Designing a minibinder against a Comamonadaceae TPR repeat protein

The target is a TPR repeat protein from Comamonadaceae.

Target sequence: MYSTIRQRTLLGCAALITGFVIWSAQGAAPNTLIALGDQQWAAGQLELAQKTFEHAVKAEPRSVDAHMKLAGLQLSRQEFKACIETYQRAIGLDANNARAWLGLGFAYLHTGQNDLSLAALDEAIRIDPGNQEKLAPVLAKLGTP

Starting binder sequence: MSSTRAGREERAARRFLLRRRMRPFIFKALKRQLGPRAGSFKSEEDFEEFLREYVEEILDVMEDLV

Computed backbone of the complex, before any changes:
């Protein structure tokens, strides 16, 4: 009954999503914008993908995944100051996200902040020791005279 | 997750774009940063080959971020 059952909007959600979002993104609302941004990114539409990920972050300010996508795109676009801020927000949401520490470390590396880079990369290794083997060549060249 | 063929192709495209866009930037940044150590190499070409190898090592890890 209520159809709407409330929500008919359940039904409305299905209809709306079917009409528009099927090709843009699949899944829950937060993941819909992320999937769209990923498609735009893969197509080389980097400015559009960034706007899509910015919308994803605004729609769900506590989504670690949305922050990680935005930061990775900012890194790829060489927007390092913004990238650092976005990875820091992701870490504020989940301090045990090793990939966020890894991204922060590279953003610091590319801005010449080598001490901060080493600290972030060390934290990525502390959280996920599998990172040590992957990072060994990079750390050898970064941390030695 | 996006383990579909389309999802894997999209990720590969993002990784290709990352590497293409960042490679020249990282090379220039490392050359600036490591320039004081260039004198320990036998030639400028040997120094630049070292830099190209280092760039690829950095990119190999960075592509996990996309």
């Amino acid at each position: 009954m209520y159809s709407t059952i409330r929500q008919r909007t359940l039904l409305g959600c299905a209809a709306l999503i079917t009409g528009f979002v099927i090709w843009s993104a699949q899944g829950a609302a937060p993941n819909t914008l992320i999937a769209l941004g990923d498609q735009q990114w893969a197509a080389g539409q980097l400015e559009l993908a960034q706007k899509t990920f910015e919308h994803a972050v605004k729609a769900e300010p506590r989504s670690v995944d949305a922050h990680m996508k935005l930061a990775g795109l900012q890194l790829s676009r060489q927007e390092f100051k913004a990238c650092i801020e976005t990875y820091q927000r992701a870490i504020g949401l989940d301090a045990n996200n090793a990939r966020a520490w890894l991204g922060l470390g590279f953003a610091y590396l590319h801005t010449g902040q080598n001490d901060l880079s080493l600290a972030a990369l060390d934290e990525a290794i502390r959280i996920d020791p599998g990172n040590q083997e992957k990072l060994a060549p990079v750390l050898a060249k970064l941390g030695t005279p | 997750m996006s383990s579909t063929r389309a999802g894997r192709e999209e990720r590969a495209a993002r990784r290709f774009l990352l590497r293409r866009r960042m490679r020249p930037f990282i090379f220039k940044a490392l050359k600036r940063q490591l320039g004081p150590r260039a004198g320990s190499f036998k030639s400028e070409e040997d120094f630049e080959e070292f830099l190209r190898e280092y760039v690829e090592e950095i990119l190999d890890v960075m592509e996990d971020l996309v």

All structures and binding effects described here come from computer modelling, and none is an experimental observation.

1. What do E10P and F25S in binder helix 1, with D64P in helix 2, do to the starting design, our first parent? Predicted affinity falls sharply, and the parent stays. The model cannot place the variant reliably. In the parent, E10 touches target Q39 and A42, F25 rests against target Q78, F80 and H110, and D64 forms a salt bridge with target K134. Prolines may disrupt both helices, and serine offers little nonpolar surface.

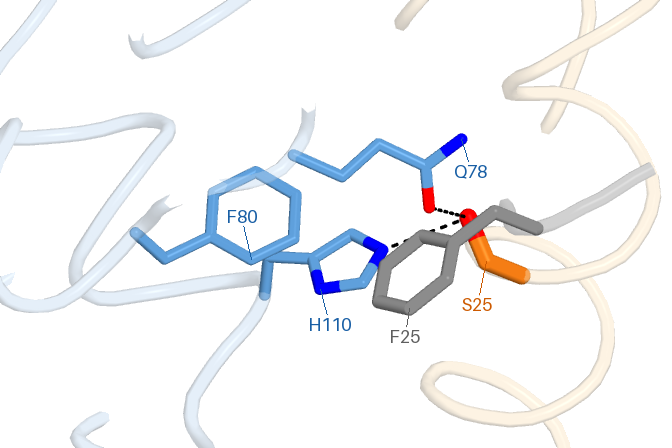
F25S beside target Q78, F80 and H110, with the old side chain gray, the new one orange and target residues blue. Here and below, any dashes link polar atoms that lie close in one sampled model; the text goes by what most predictions agree on, which may be fewer bonds.

2. How does R14Q in helix 1 fare alongside E57N in helix 2? This design is much less likely to bind, by the model, and is dropped. Q14 hydrogen-bonds to target D38 and keeps arginine's contact with W41, but loses A42. N57 gives up the salt bridge to target K141 and the contact with P137. Either loss could contribute.

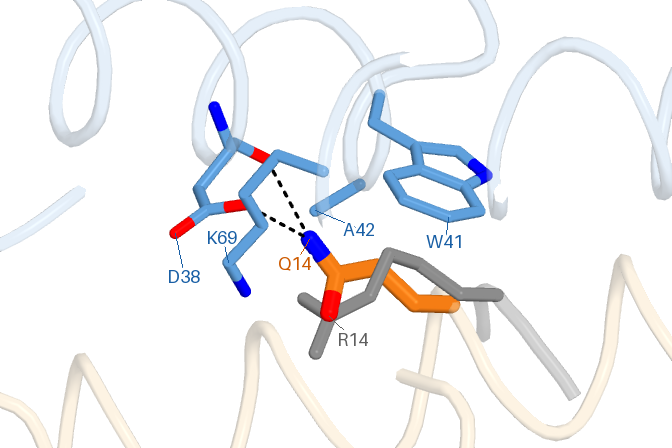
R14Q with target D38, W41, A42 and K69.

3. What happens with L18Q in helix 1 and Y54F in helix 2? Predicted affinity drops steeply, so neither is kept. The parent's L18 lies against target S76, and Y54 hydrogen-bonds to the target backbone at V138 and L142. The swaps make one site polar and remove a hydroxyl from the other, but with no dependable pose the cause stays open.

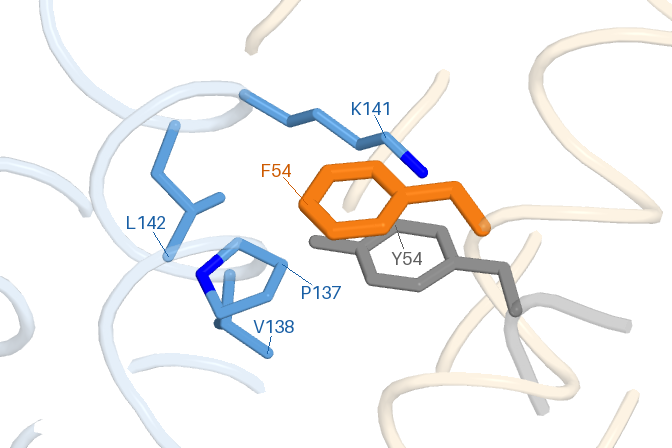
Y54F with target P137, V138, K141 and L142.

4. Do A13M and R14L in helix 1, plus V66L at the binder's tail, help? The model rates binding far less likely, and the parent stands. Before the swaps, A13 meets target A42, R14 spans target D38, W41 and A42, and V66 touches W41. The new pose is uncertain, though crowding by methionine or the loss of a polar group near D38 could matter.

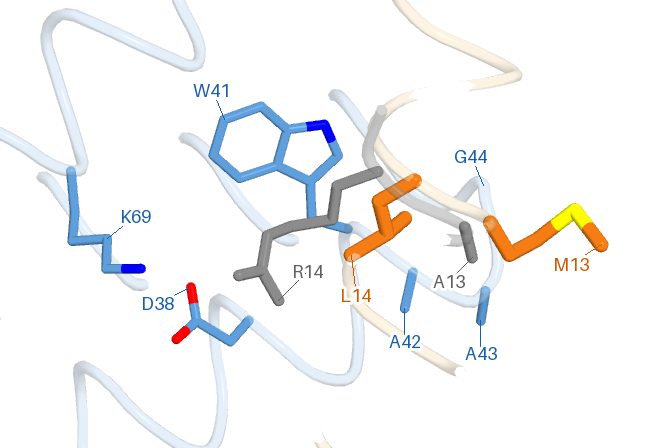
R14L and A13M laid onto the parent's pose, with target D38, W41, A42, A43, G44 and K69.

5. What about R37V in helix 1 with E57L and V61N in helix 2? A large fall in predicted affinity rules this design out, and no reliable pose emerges. The parent's R37 only grazes target K141, while E57 pairs with its charge. V61 nestles among target L102, F106, K134 and L135, a mostly nonpolar patch that probably suits asparagine poorly.

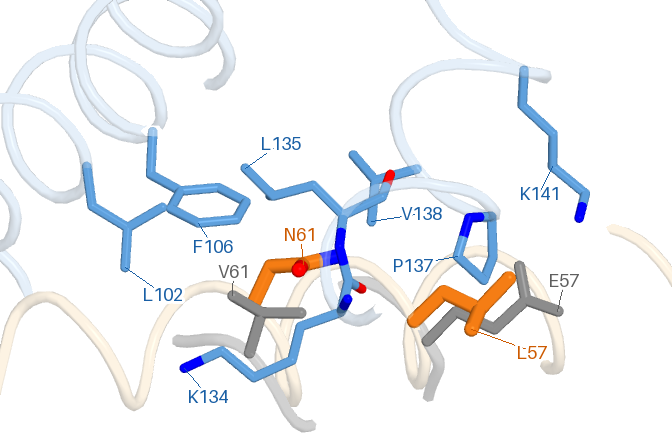
V61N and E57L laid onto the parent's pose, with target L102, F106, K134, L135, P137, V138 and K141.

6. Can the binder take R21L in helix 1 and L65Y in helix 2? By the model it becomes much less likely to bind, and both are discarded. R21 had touched target L46 and hydrogen-bonded to the backbone of S76, which a leucine side chain cannot do. L65 had fitted against target L102 and G103. The variant has no trustworthy pose to show which change matters.

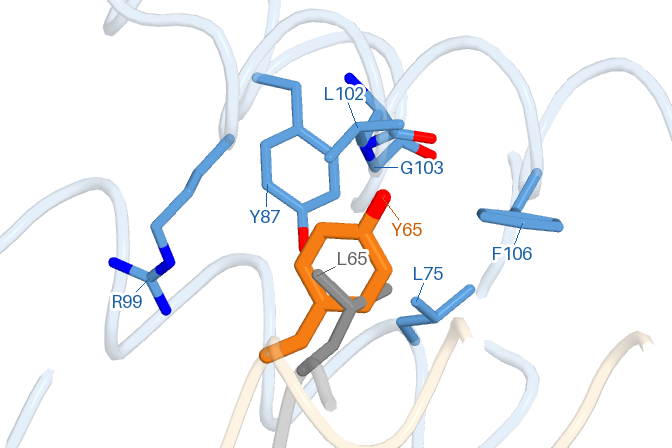
L65Y with target L75, Y87, R99, L102, G103 and F106.

7. Where does M22F in helix 1 lead, together with Y54F and L65I in helix 2? Predicted affinity falls a long way, leaving the parent in place. F22 adds target L75 and S76 to methionine's contacts, and I65 adds target F106. However, F54 loses tyrosine's backbone hydrogen bonds, and binder R14 slips off target D38 and A42. Extra contacts at one site may come at another's expense.

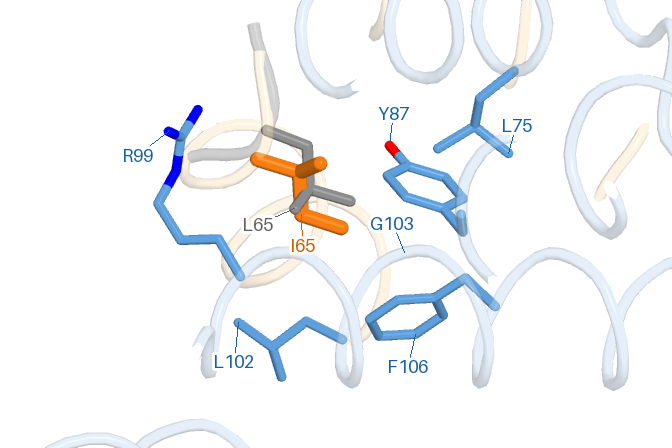
L65I with target L75, Y87, R99, L102, G103 and F106.

8. What follows from E10N and A29V, both in helix 1? Predicted affinity rises, and this design becomes the parent. N10 trades contact with target Q39 for D38, hydrogen-bonding to its backbone, and removes a negative charge near that acidic residue. V29 reaches target H110, where alanine made no steady contact. Either or both could explain the gain.

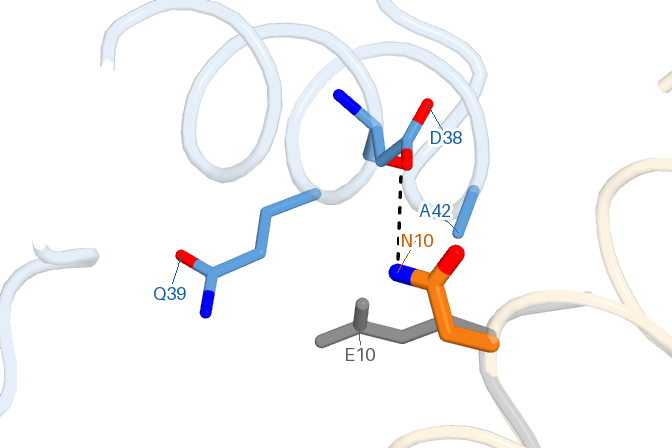
E10N with target D38, Q39 and A42.

9. How do F25K in helix 1 and E57L in helix 2 compare with the new parent? Binding is far less likely, by the model, so the pair is set aside. K25 still touches target F80 and H110 but loses Q78, and its charge may sit badly beside those rings. L57 loses target P137 and the K141 salt bridge, with no steady contact in return.

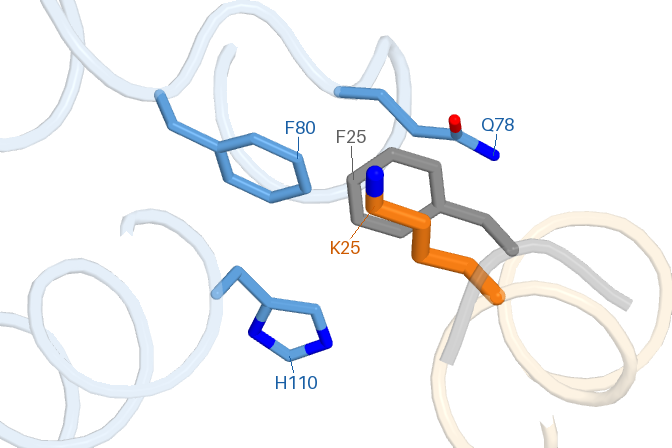
F25K with target Q78, F80 and H110.

10. What comes of F25V and S40R in helix 1 with Y54L in helix 2? The model finds this design more likely to bind, and it is the next parent. V25 keeps target Q78 and F80 while releasing H110. R40 hydrogen-bonds to the backbone of target P145, where serine had no steady partner. L54 stays against target V138 and K141 without tyrosine's hydrogen bonds, and binder R37 now bonds to the K141 and L142 backbone. These arginine bonds may compensate.

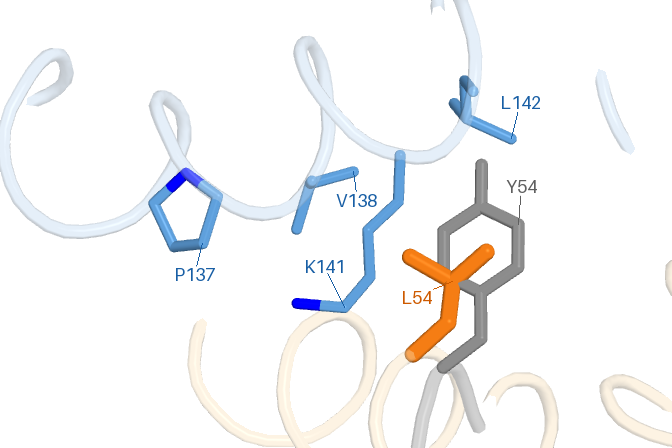
Y54L with target P137, V138, K141 and L142.

11. What is the effect of D60I and L65Q in helix 2? Predicted affinity falls, and the parent is retained. D60 only brushed target K134, and I60 has no lasting contact. Q65 hydrogen-bonds to target Y87 and the R99 backbone but loses leucine's contact with L102. The new bonds may merely replace those glutamine would make with water, and the drop cannot be assigned to one swap.

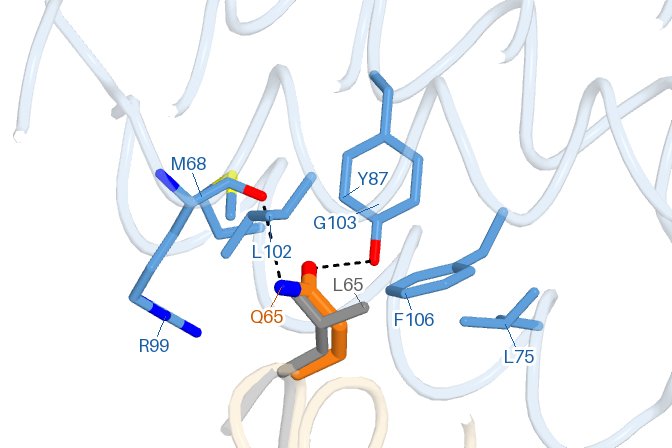
L65Q with target M68, L75, Y87, R99, L102, G103 and F106.

12. And E9A and I26T in helix 1, with E57D in helix 2? Up goes predicted affinity, and all three carry forward into a new parent. Position 9 has no steady target contact either way. T26 hydrogen-bonds to target H110, which isoleucine hardly reached, and the shorter D57 preserves both the P137 contact and the K141 salt bridge. The threonine bond is a plausible, unisolated contributor.

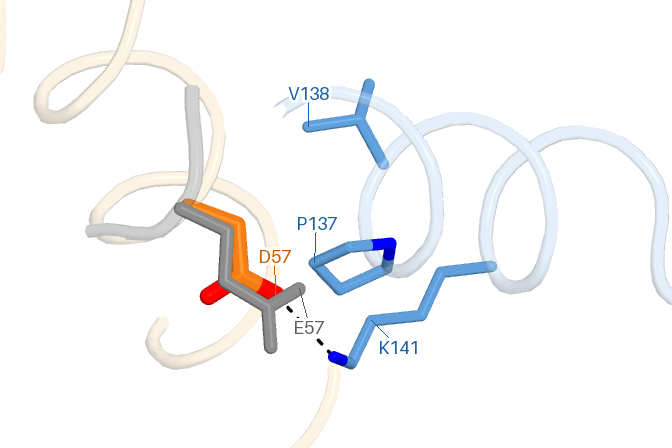
E57D with target P137, V138 and K141.

13. Does R37Q in helix 1, with D57N and L65Q in helix 2, shift the balance? Predicted affinity holds about level, and the parent stays. Q37 keeps arginine's bonds to the target backbone at K141 and T144, though not L142. N57 loses the salt bridge and touches target K134, while Q65 again bonds to target Y87 and R99. Both swaps appeared in weaker designs, so their companions seem to matter.

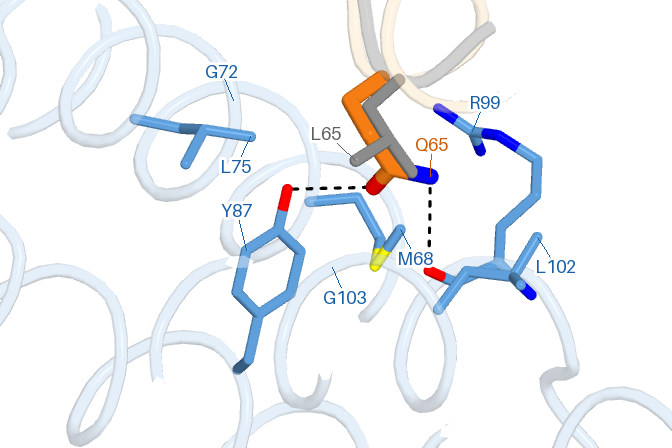
L65Q with target M68, G72, L75, Y87, R99, L102 and G103.

14. What changes with L17M, L18I and V29I along helix 1? The design is about as likely to bind, by the model, and is not adopted. M17 moves from target W41 and A42 to G44, while I18 keeps target S76 and I29 keeps H110. These sites appear to accept similar nonpolar side chains.

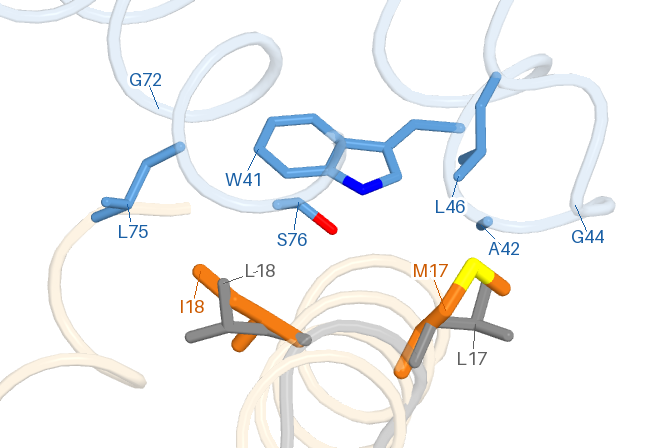
L17M and L18I with target W41, A42, G44, L46, G72, L75 and S76.

15. How does the binder respond to R40S in helix 1 and L54F in helix 2? There is no real change in predicted affinity, or of parent. S40 loses the hydrogen bond to target P145, while F54 covers target V138, K141 and L142 as leucine does. R40 looks dispensable here, and phenylalanine at 54 need not be harmful.

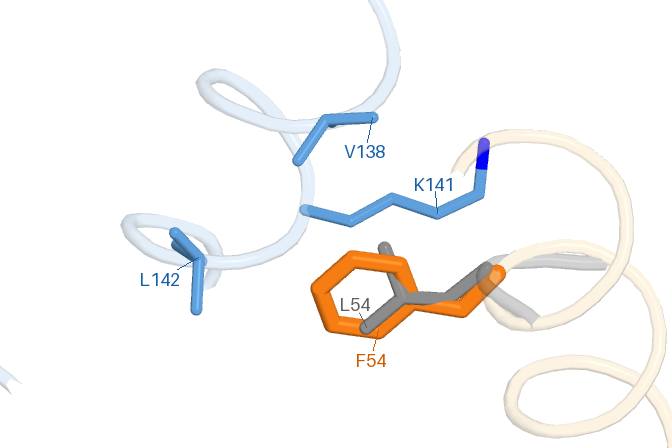
L54F with target V138, K141 and L142.

16. What if helix 1 takes R21W, R37L and R40L? Binding becomes less likely, by the model, and the arginines stay. W21 keeps a backbone bond to target Q78 but loses L46 and the S76 hydrogen bond. L37 and L40 merely skim the target's tail, where arginines had bonded to the backbone. The combined loss of polar anchors probably explains the decline.

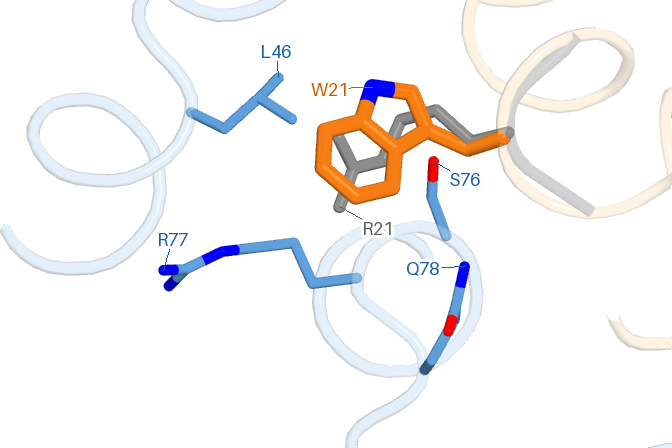
R21W with target L46, S76, R77 and Q78.

17. What do R21F in helix 1 and D57L in helix 2 bring? Predicted affinity is essentially unchanged, and the parent remains. F21 loses the bond to target S76 but keeps L46 and the backbone bond to Q78. L57 rests on target P137 and K141, while binder E53 takes over the salt bridge, perhaps cushioning the loss of aspartate.

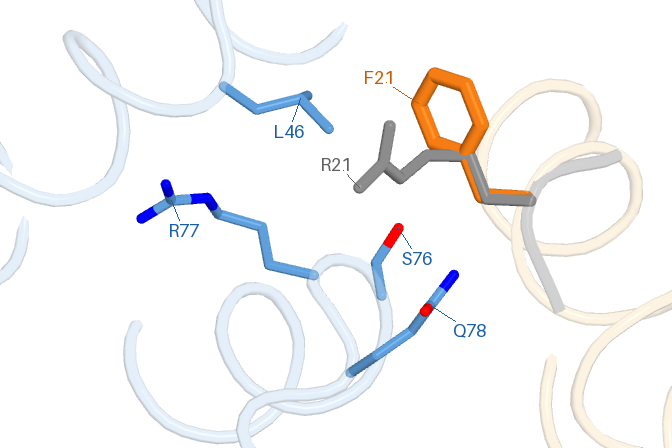
R21F with target L46, S76, R77 and Q78.

18. How do R14H and L18I in helix 1 combine with L65F in helix 2? The model sees a similar likelihood of binding, so none is kept. H14 retains target D38, W41 and A42, with a hydrogen bond to the D38 backbone replacing the salt bridge. I18 adds target L75, and F65 adds L75 and F106. Binder N10 and D64 lose hydrogen bonds, which may offset those gains.

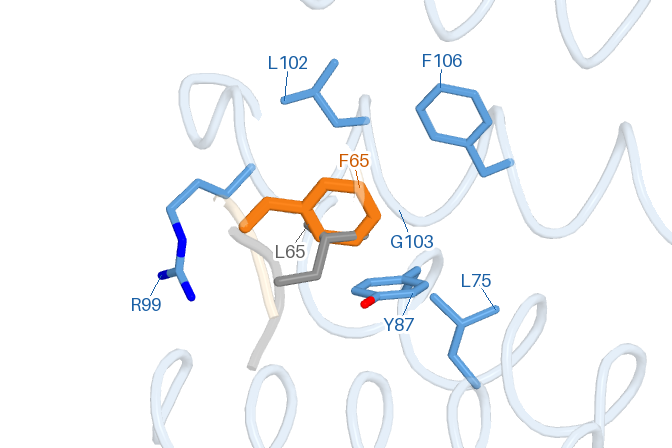
L65F with target L75, Y87, R99, L102, G103 and F106.

19. What happens when V25F in helix 1 and D57E in helix 2 restore the starting residues? Predicted affinity stays much the same, and the parent is kept. F25 regains target H110, and E57 maintains the K141 salt bridge. This suggests that the earlier gains owe more to the swaps accompanying F25V and E57D.

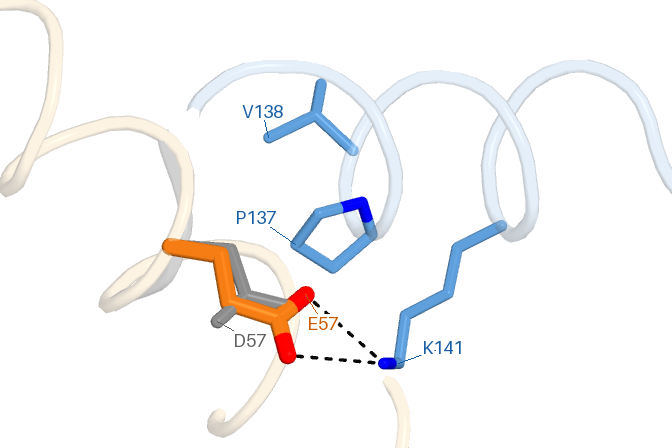
D57E with target P137, V138 and K141.

Design 12 is the best overall, with predicted affinity far above the start and a confidently modelled interface. It carries E9A, E10N, F25V, I26T, A29V, S40R, Y54L and E57D.

Final binder sequence: MSSTRAGRANRAARRFLLRRRMRPVTFKVLKRQLGPRAGRFKSEEDFEEFLRELVEDILDVMEDLV

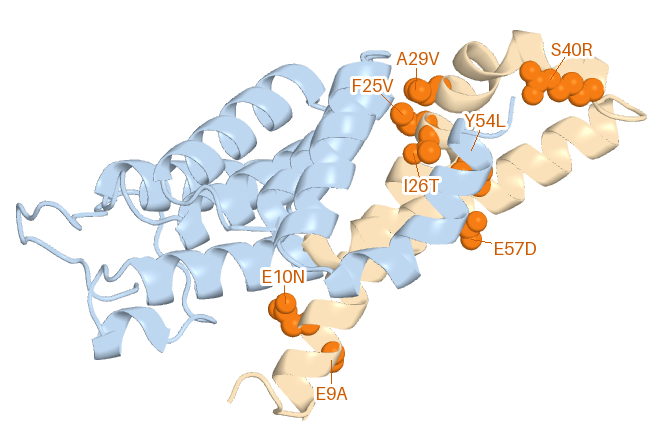
The final complex, with the target pale blue, the binder pale orange and side chains that differ from the start as orange spheres.

What does this target want from a binder? Along helix 1, the predictions favor asparagine at 10 beside target D38, and arginine or histidine at 14 spanning D38, W41 and A42. They favor nonpolar residues at 17, 18, 25 and 29, with threonine at 26 bonding to target H110. Position 21 works with arginine or phenylalanine against target L46, and 37 with arginine or glutamine bonding to the backbone near the target's end.

Along helix 2, the modelled interface rests on nonpolar L54, I58, V61, M62 and L65, which cover target L102, F106, V138 and their neighbors. An acid at 57 pairs with target K141, though it can be replaced in some settings, and D64 pairs with target K134.

The predictions argue against helical prolines, serine or lysine at 25, glutamine or leucine at 14, polar residues at 18 or 61, and removing the arginines at 21, 37 and 40 together. Because every design combines swaps, these cautions apply most firmly to the combinations tried.